# Designing a nanobody against a Tetragenococcus halophilus esterase

The binder covers a patch of helices and loops on an esterase family protein from Tetragenococcus halophilus. The helices present aromatic and aliphatic side chains, while the adjoining loops are largely polar or charged.

Target sequence: MHFEQRSFYSNQLEKEMPFNVYGHAGKAVLVFPSSGGSQNEYADFGMIASCSSFIEKGLLRFYTAASYDNESWLANNKSPHEMAEAHRCYENYIIQELIPLITYETNSPQVIATGCSMGGFHTLNFALKHPDIFTTAIALSGVYDIRFFTGDYYNDLAVYFNSPIDYLPSLKDPWFIDHYRQNTYITCVGQGDWELPHLLQTKNLQKILKLETYFSIRIPWYTKHLMHKINFNLLA

Starting nanobody (VHH): EVQLVESGGGLVQTGDSLRLSCAASGSTENIQIMAWFRQAPGKQRELVARVESDGGTYYADFAKVRFTISRDTAKQTVYLQMSSLRPEDTAVYYCAVAKGFSLYWGQGTQVTVSS

Predicted complex (target, then binder):
């Protein structure tokens, strides 16, 4: 399997940002890591191995990002507003710097987003805010209420616009709604007791986002047959 | 683009009422949120109240009892009725609207409550 450890200086984050590439051809997949995770996390949890048949056949090409969460949503010394402003810098890095690199290298204007837990949050939040770029999103055991990270944010609008549970019910702009109807949004969650917060947030999202979804997966996330099923649907 | 015109600010006495208005013009279709914020000297800007496109409202704790937000969708205008004003309510009040994920701000209107 083709594998590269890469980095470049981000003007938006004012630092060197690493990422990994797995594969040589096919649809671009951008992976967001879980809480404070590195660009190595997705492979370390066996997710790249679970997709190896698609990667080696040149059907999928994975780009695994580094996080900025410790400076943003996990920064205990910041107010919710300051967390959202730090996240805006990360969003600018992803959208203005990393995505153009990916779309140039893959010769495709559109990208699949995926990730687990915090990565599931980023996956859905980025895909809903940028539905012309991320036309497919696969969020595994995500969180979709920003209060999971900030607690009460006192309705700060910068924070509000990073909370899918909060912004989706009132979003009526037909440009976004028409994209959502064309795009594919997949949410997956386990139903064990330890996943209860993620299950509840996934169920709340289902009440709000009237989209095609694959539900009630009782299987722990990171299983190879779940990823095989998801990848088959994306290629069909 | 959305342009916002605020009105109704001024100098009032403790216990007075005041009604702020904010008219949105330009590309006003599908406005998701209309809101009032305030900023007192030396403090951060804070939400007072918002009204969403589905009619849902939210109020900051200090505003729940004394302030009422309302929206005239036909005029694309948001109002803030303020009652029982206190010196602590002295601030610049800003109208804000959200369309999609874009946030637009008015220039602000000064409200001063004398004791």
């Amino acid at each position: 399997m083709h594998f590269e450890q890469r980095s470049f200086y981000s003007n938006q984050l004012e630092k060197e940002m690493p990422f990994n590439v797995y594969g040589h051809a096919g649809k671009a997949v951008l992976v967001f890591p879980s809480s404070g995770g590195s660009q190595n996390e997705y492979a370390d949890f066996g997710m790249i191995a679970s997709c190896s048949s698609f990667i080696e056949k040149g059907l999928l090409r994975f780009y695994t990002a580094a996080s900025y969460d410790n400076e943003s949503w996990l920064a205990n010394n910041k107010s919710p507003h300051e967390m959202a402003e730090a996240h805006r810098c990360y969003e600018n890095y992803i959208i203005q710097e990393l995505i153009p690199l990916i779309t140039y290298e893959t010769n495709s204007p559109q990208v699949i987003a995926t990730g687990c837990s915090m990565g599931g949050f980023h996956t859905l939040n980025f895909a809903l805010k940028h539905p012309d770029i991320f036309t497919t999103a696969i969020a595994l055991s995500g969180v979709y209420d920003i209060r999971f990270f900030t607690g009460d944010y006192y309705n700060d609008l910068a924070v509000y616009f990073n909370s899918p549970i909060d912004y989706l019910p009132s979003l009526k702009d037909p440009w976004f709604i028409d994209h959502y109807r064309q795009n594919t949004y997949i949410t997956c969650v386990g139903q064990g007791d330890w996943e209860l917060p993620h299950l509840l947030q996934t169920k709340n999202l289902q009440k709000i986002l009237k989209l095609e979804t694959y539900f009630s997966i009782r299987i722990p996330w990171y299983t190879k047959h779940l990823m095989h099923k998801i990848n088959f649907n994306l290629l069909a | 683009e959305v342009q916002l015109v605020e009105s109704g600010g001024g100098l009032v006495q403790t216990g007075d009422s005041l009604r702020l208005s904010c008219a949105a013009s330009g590309s006003t279709e599908n406005i998701q949120i209309m809101a009032w914020f305030r900023q007192a000297p030396g403090k951060q800007r804070e939400l007072v109240a918002r009204v969403e496109s589905d009619g849902g409202t939210y109020y900051a704790d200090f505003a729940k009892v004394r302030f009422t937000i309302s929206r005239d969708t036909a005029k694309q205008t948001v109002y803030l009725q303020m009652s029982s004003l206190r010196p602590e309510d002295t601030a610049v009040y800003y109208c804000a609207v959200a369309k999609g994920f874009s946030l637009y701000w008015g220039q602000g209107t000064q409200v001063t409550v004398s004791s």

Numbering is sequential along each chain and follows no antibody scheme. Every structure and outcome here comes from computation, with nothing measured at the bench.

At the start, the binder's CDR1 lies along target residues S170 to P174 and also reaches Y160 and Y167. CDR2 hydrogen bonds to target N155 and S170, and CDR3 sets its F101 among the target's aromatic rings. Framework residues F37 and L47 rest against target L157 and N155, respectively.

1. The binder swaps N30Y in CDR1 and S102T in CDR3 together give a better predicted binder. Y30 lies against target K172, D173 and P174, as the asparagine did, while position 102 has no lasting contact in either form. Binder E52 loses its hydrogen bond to target S170. The broad ring may cover its partners more fully, but the two effects cannot be separated. Both swaps enter the running best.

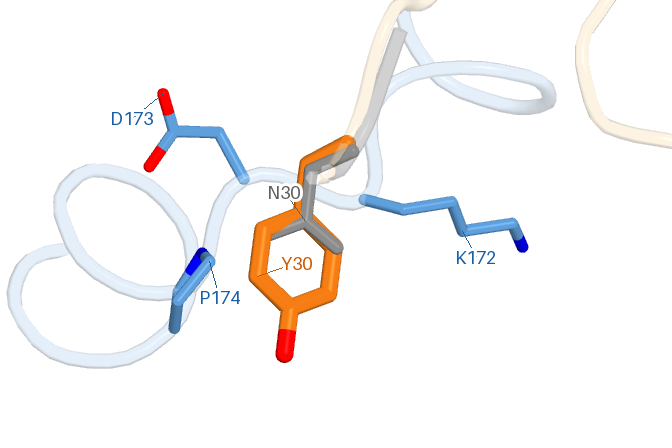
N30Y beside target K172, D173 and P174, with the old side chain in gray, the new one in orange and target residues in blue. Dashes in these pictures mark polar contacts in a single prediction; only those that persist from model to model count as bonds in the text.

2. With Q32V in CDR1, predicted binding is much weaker. The glutamine contacts target F161, S170 and L171 and hydrogen bonds to S170 and the Y167 backbone. Valine keeps only a contact with S170, probably because it is short and has no polar group. The bond from binder E52 to target S170 returns without rescuing the design, and Q32 stays.

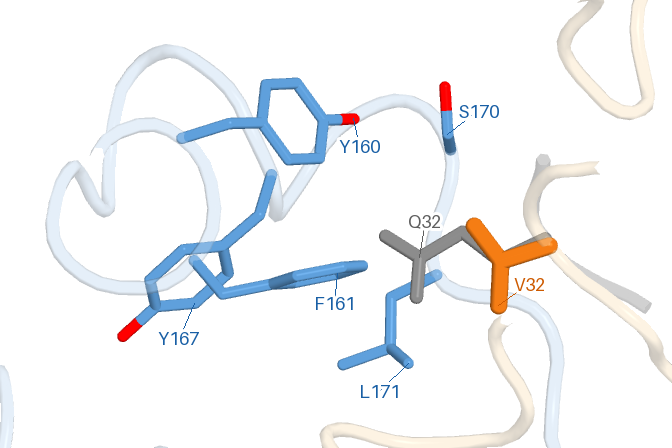
Q32V with target Y160, F161, Y167, S170 and L171.

3. Y30H is disfavored by the calculation. Histidine gains a hydrogen bond to target D173 and still meets P174, but lets go of K172. Nearby, binder Q32 loses its hold on target S170 and the Y167 backbone. The new bond apparently does not repay these losses, so Y30 remains.

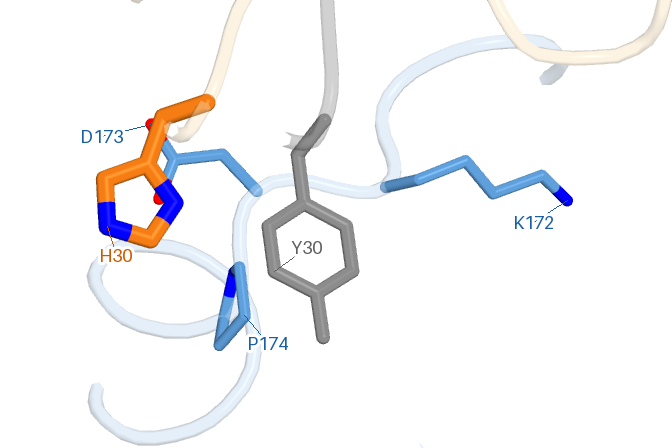
Y30H next to target K172, D173 and P174.

4. Y30F combined with G100Y in CDR3 underperforms in silico by a wide margin. The binder can no longer be placed reliably on the target, so there are no new contacts to read. In the running best, G100 only grazes target F161, L171, D173 and F176. A tyrosine may not fit there, though this trial alone cannot assign blame. Neither swap is kept.

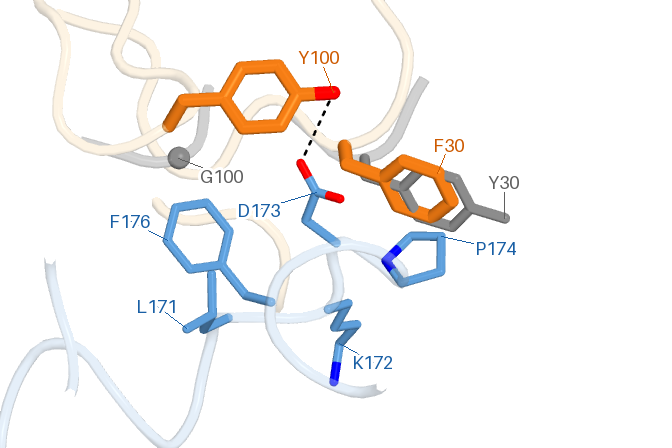
G100Y and Y30F with target L171, K172, D173, P174 and F176.

5. L103D in CDR3 makes the modelled interaction much stronger. Leucine touches target L157, whereas aspartate touches both L157 and F161. Elsewhere, binder E52 regains its bond to target S170, Q32 loses its bonds to target S170 and Y167, and R50 leaves target Y160. A charged group is an unexpected partner for hydrophobic side chains, and the contacts do not explain so large a gain. D103 joins the running best.

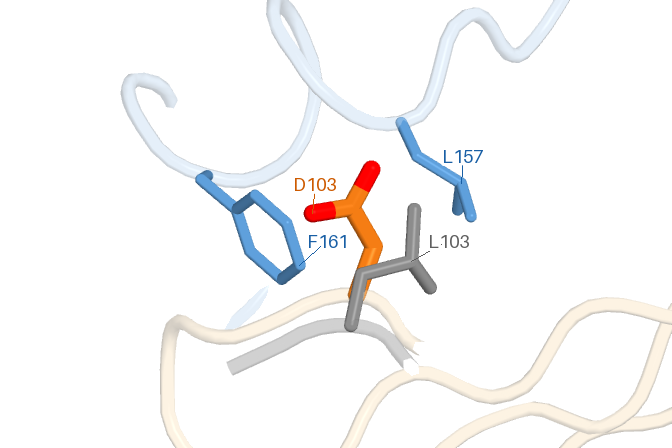
L103D beside target L157 and F161.

6. Y30G leaves predicted binding about the same. Without the ring, position 30 merely brushes target K172, D173 and P174, and binder E52 loses its bond to target S170. However, binder E29, K99 and F101 pick up contacts with target P174, D173 and L128, respectively. Glycine's flexibility may let these residues compensate. The running best keeps Y30.

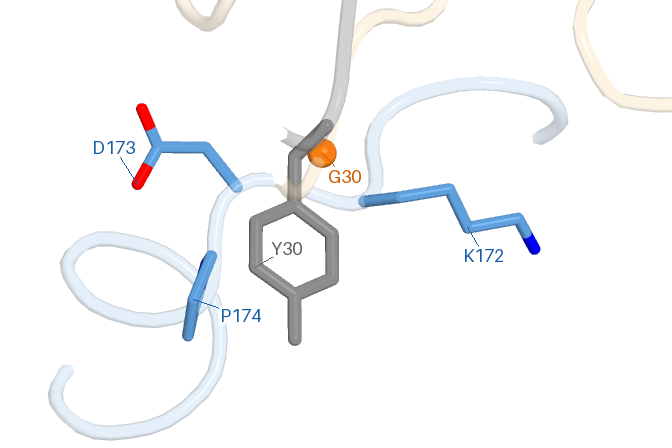
Y30G with target K172, D173 and P174.

7. F101W in CDR3 yields a poorer predicted binder. Tryptophan meets the same target residues as phenylalanine: K129, F161, Y167, L171 and F176. The bond from binder E52 to target S170 is lost. The larger ring finds no additional partner and may fit this mostly hydrophobic pocket less comfortably, so F101 is retained.

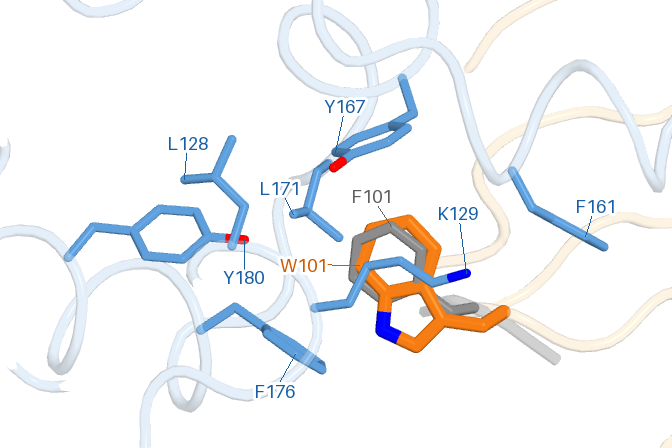
F101W among target L128, K129, F161, Y167, L171, F176 and Y180.

8. The calculation is indifferent to Y58F in CDR2. Either ring only skims target N155, which suggests that the hydroxyl contributes little. The bond between binder E52 and target S170 disappears again, here at no evident cost. The running best is unchanged.

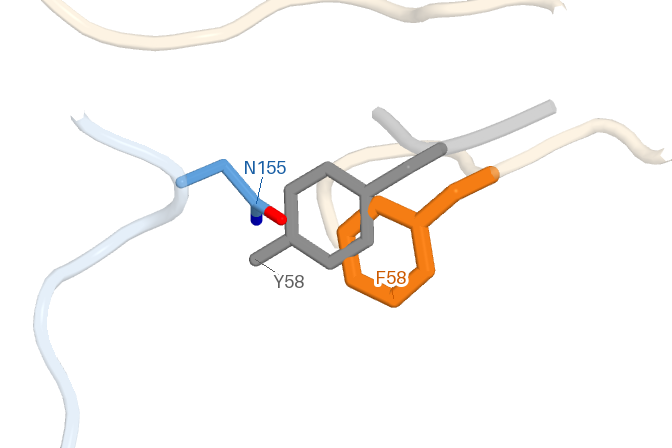
Y58F near target N155.

9. Predicted binding is weaker with Y30S. Serine keeps the contacts with target K172 and D173 but does not reach P174. Aromatic rings often stack well against proline, and losing that pairing may matter here because none of the compensating contacts seen with glycine appear. The swap is dropped.

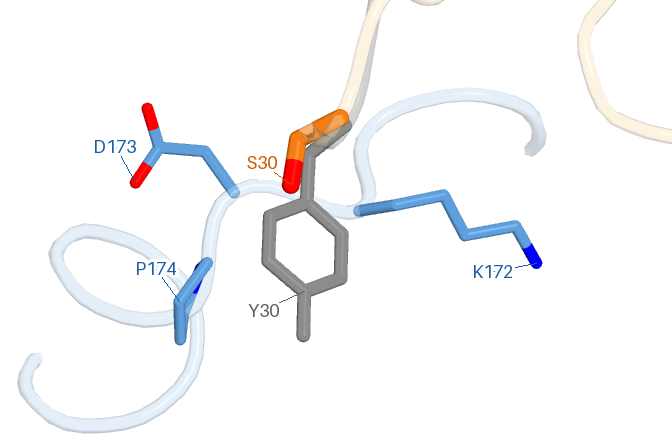
Y30S beside target K172, D173 and P174.

10. E52L in CDR2 is favored by the calculation. Glutamate hydrogen bonds to target S170, while leucine has no persistent partner on the target. That bond has come and gone in earlier trials without tracking the outcome. Removing a charge at the edge of the interface may help, but the contacts do not account for the gain. L52 is carried forward.

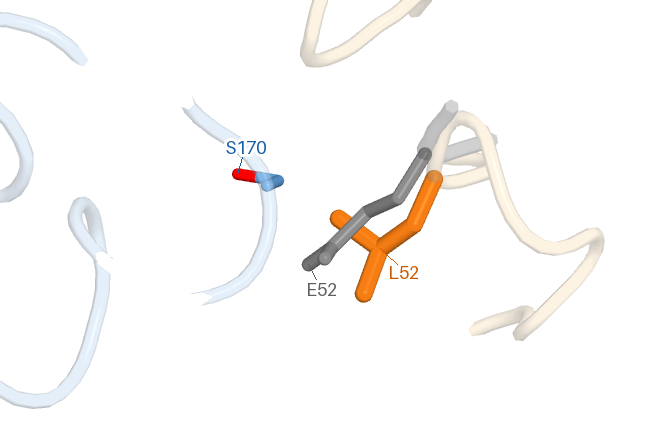
E52L near target S170.

11. Y30F, now on its own, performs about as well in silico as the running best. Phenylalanine covers target K172, D173 and P174 just as tyrosine does, so the hydroxyl seems dispensable. This also points to G100Y as the likelier cause of the loss in trial 4, although the surrounding design has changed since then. Y30 stays.

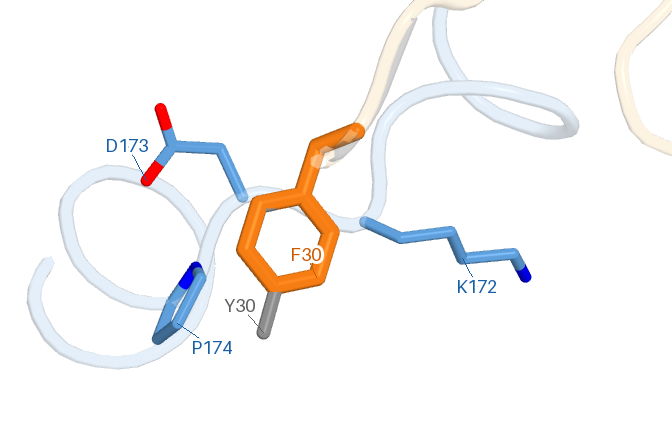
Y30F with target K172, D173 and P174.

12. When R50L and Y58N are made together in CDR2, the modelled interaction gets weaker. Arginine lies against target N155 and hydrogen bonds to it, whereas leucine only grazes Y154. N58 settles against target Y154, replacing the tyrosine's faint contacts with D152, Y154 and N155, and binder D103 loses target L157. The missing N155 bond is a plausible cause, but the pair does not isolate it. Both swaps are discarded.

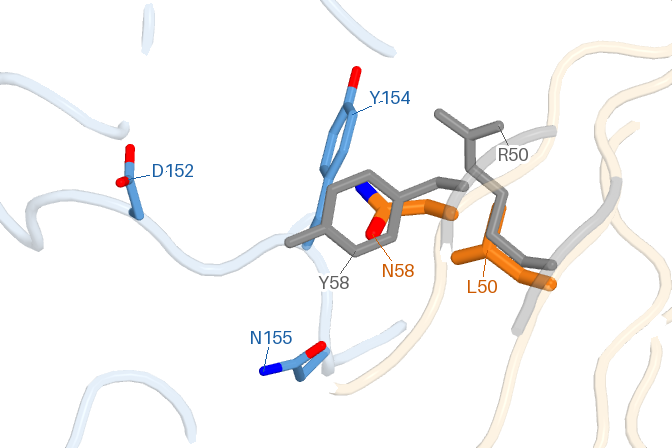
Y58N and R50L with target D152, Y154 and N155.

13. Y30L is strongly disfavored by the calculation. Like serine, leucine contacts target K172 and D173 but misses P174, so hydrophobic bulk does not appear to substitute for a flat ring. Why the penalty is larger than with serine is not clear from the contacts. Tyrosine is retained.

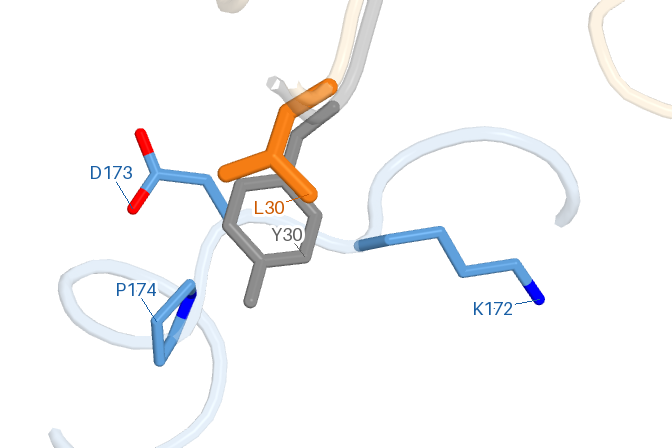
Y30L next to target K172, D173 and P174.

14. S53A in CDR2 makes no appreciable difference to predicted binding. Serine has only a glancing contact with target S170, and alanine has no stable one, while binder Y58 gains a firmer contact with target N155. The serine hydroxyl seems to do little in this design. The running best keeps S53.

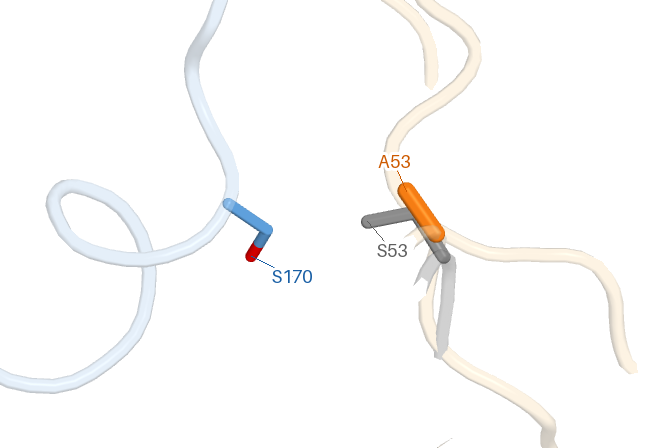
S53A near target S170.

15. S53Y in CDR2 with A98G in CDR3 gives a poorer predicted binder. Y53 reaches target K172, but G98 only skims L157 and F161, where alanine's methyl group sat against F161. Binder D103 also loses target F161, and Q32 trades its bond to target Y160 for one to the Y167 backbone and a contact with F161. Looser CDR3 packing may outweigh the new tyrosine contact, though either swap could be responsible. Neither is kept.

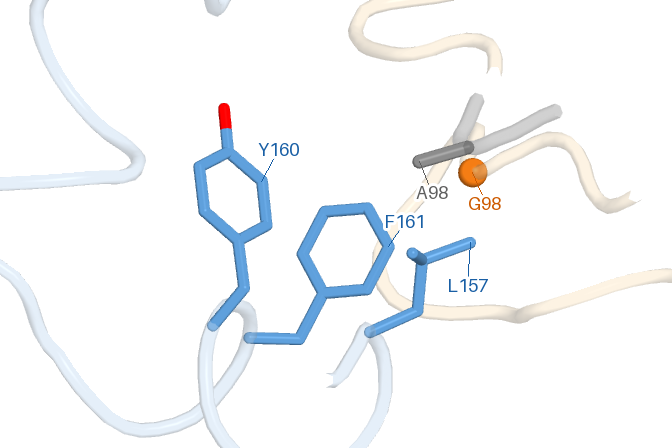
A98G with target L157, Y160 and F161.

16. With R50I, the modelled interaction gets much weaker. Arginine's hydrogen bond and packing with target N155 both vanish, and isoleucine finds no lasting contact in their place. As in trial 12, a shorter, nonpolar side chain fails to engage N155, which suggests that this position needs reach and a polar tip. R50 stays.

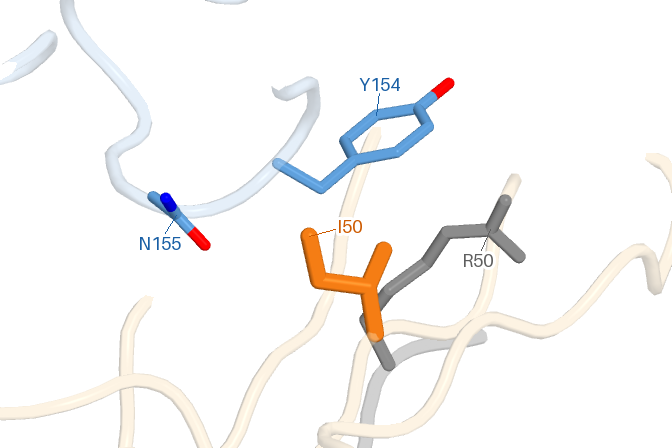
R50I beside target Y154 and N155.

The best design overall is the one from trial 10, carrying N30Y, E52L, S102T and L103D. It is a far better predicted binder than the starting nanobody, and its interface is modelled with confidence.

Final sequence: EVQLVESGGGLVQTGDSLRLSCAASGSTEYIQIMAWFRQAPGKQRELVARVLSDGGTYYADFAKVRFTISRDTAKQTVYLQMSSLRPEDTAVYYCAVAKGFTDYWGQGTQVTVSS

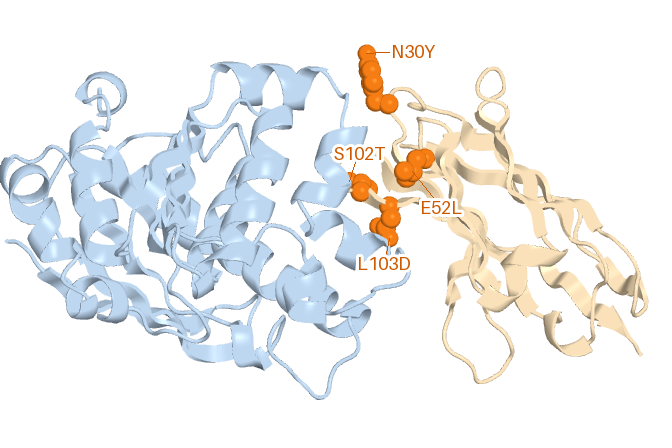
The whole final complex, with the target in pale blue, the binder in pale orange and the side chains that differ from the start as orange spheres.

Against this target, the predictions favor a hydrophobic center flanked by long polar side chains. Binder F101 occupies the pocket formed by target K129, F161, Y167, L171 and F176, where phenylalanine is preferred to tryptophan. Binder I33, A98 and D103 together cover target L157, Y160 and F161, and aspartate in place of leucine at 103 brings the largest predicted gain. On the flanks, binder Q32 hydrogen bonds to target Y160 and rests against S170 and L171, while binder R50 bonds to target N155 with framework L47 alongside.

At binder position 30, the predictions favor tyrosine or phenylalanine spanning target K172, D173 and P174. Glycine is tolerated, apparently with help from other residues, but histidine, serine and especially leucine are disfavored. Leucine is preferred to glutamate at binder position 52, and the hydroxyls at 53 and 58 appear optional. The clearest things to avoid are short, branched, nonpolar replacements for Q32 or R50. A bulky residue at 100 and glycine at 98 also call for caution, although the evidence for each comes only from paired swaps.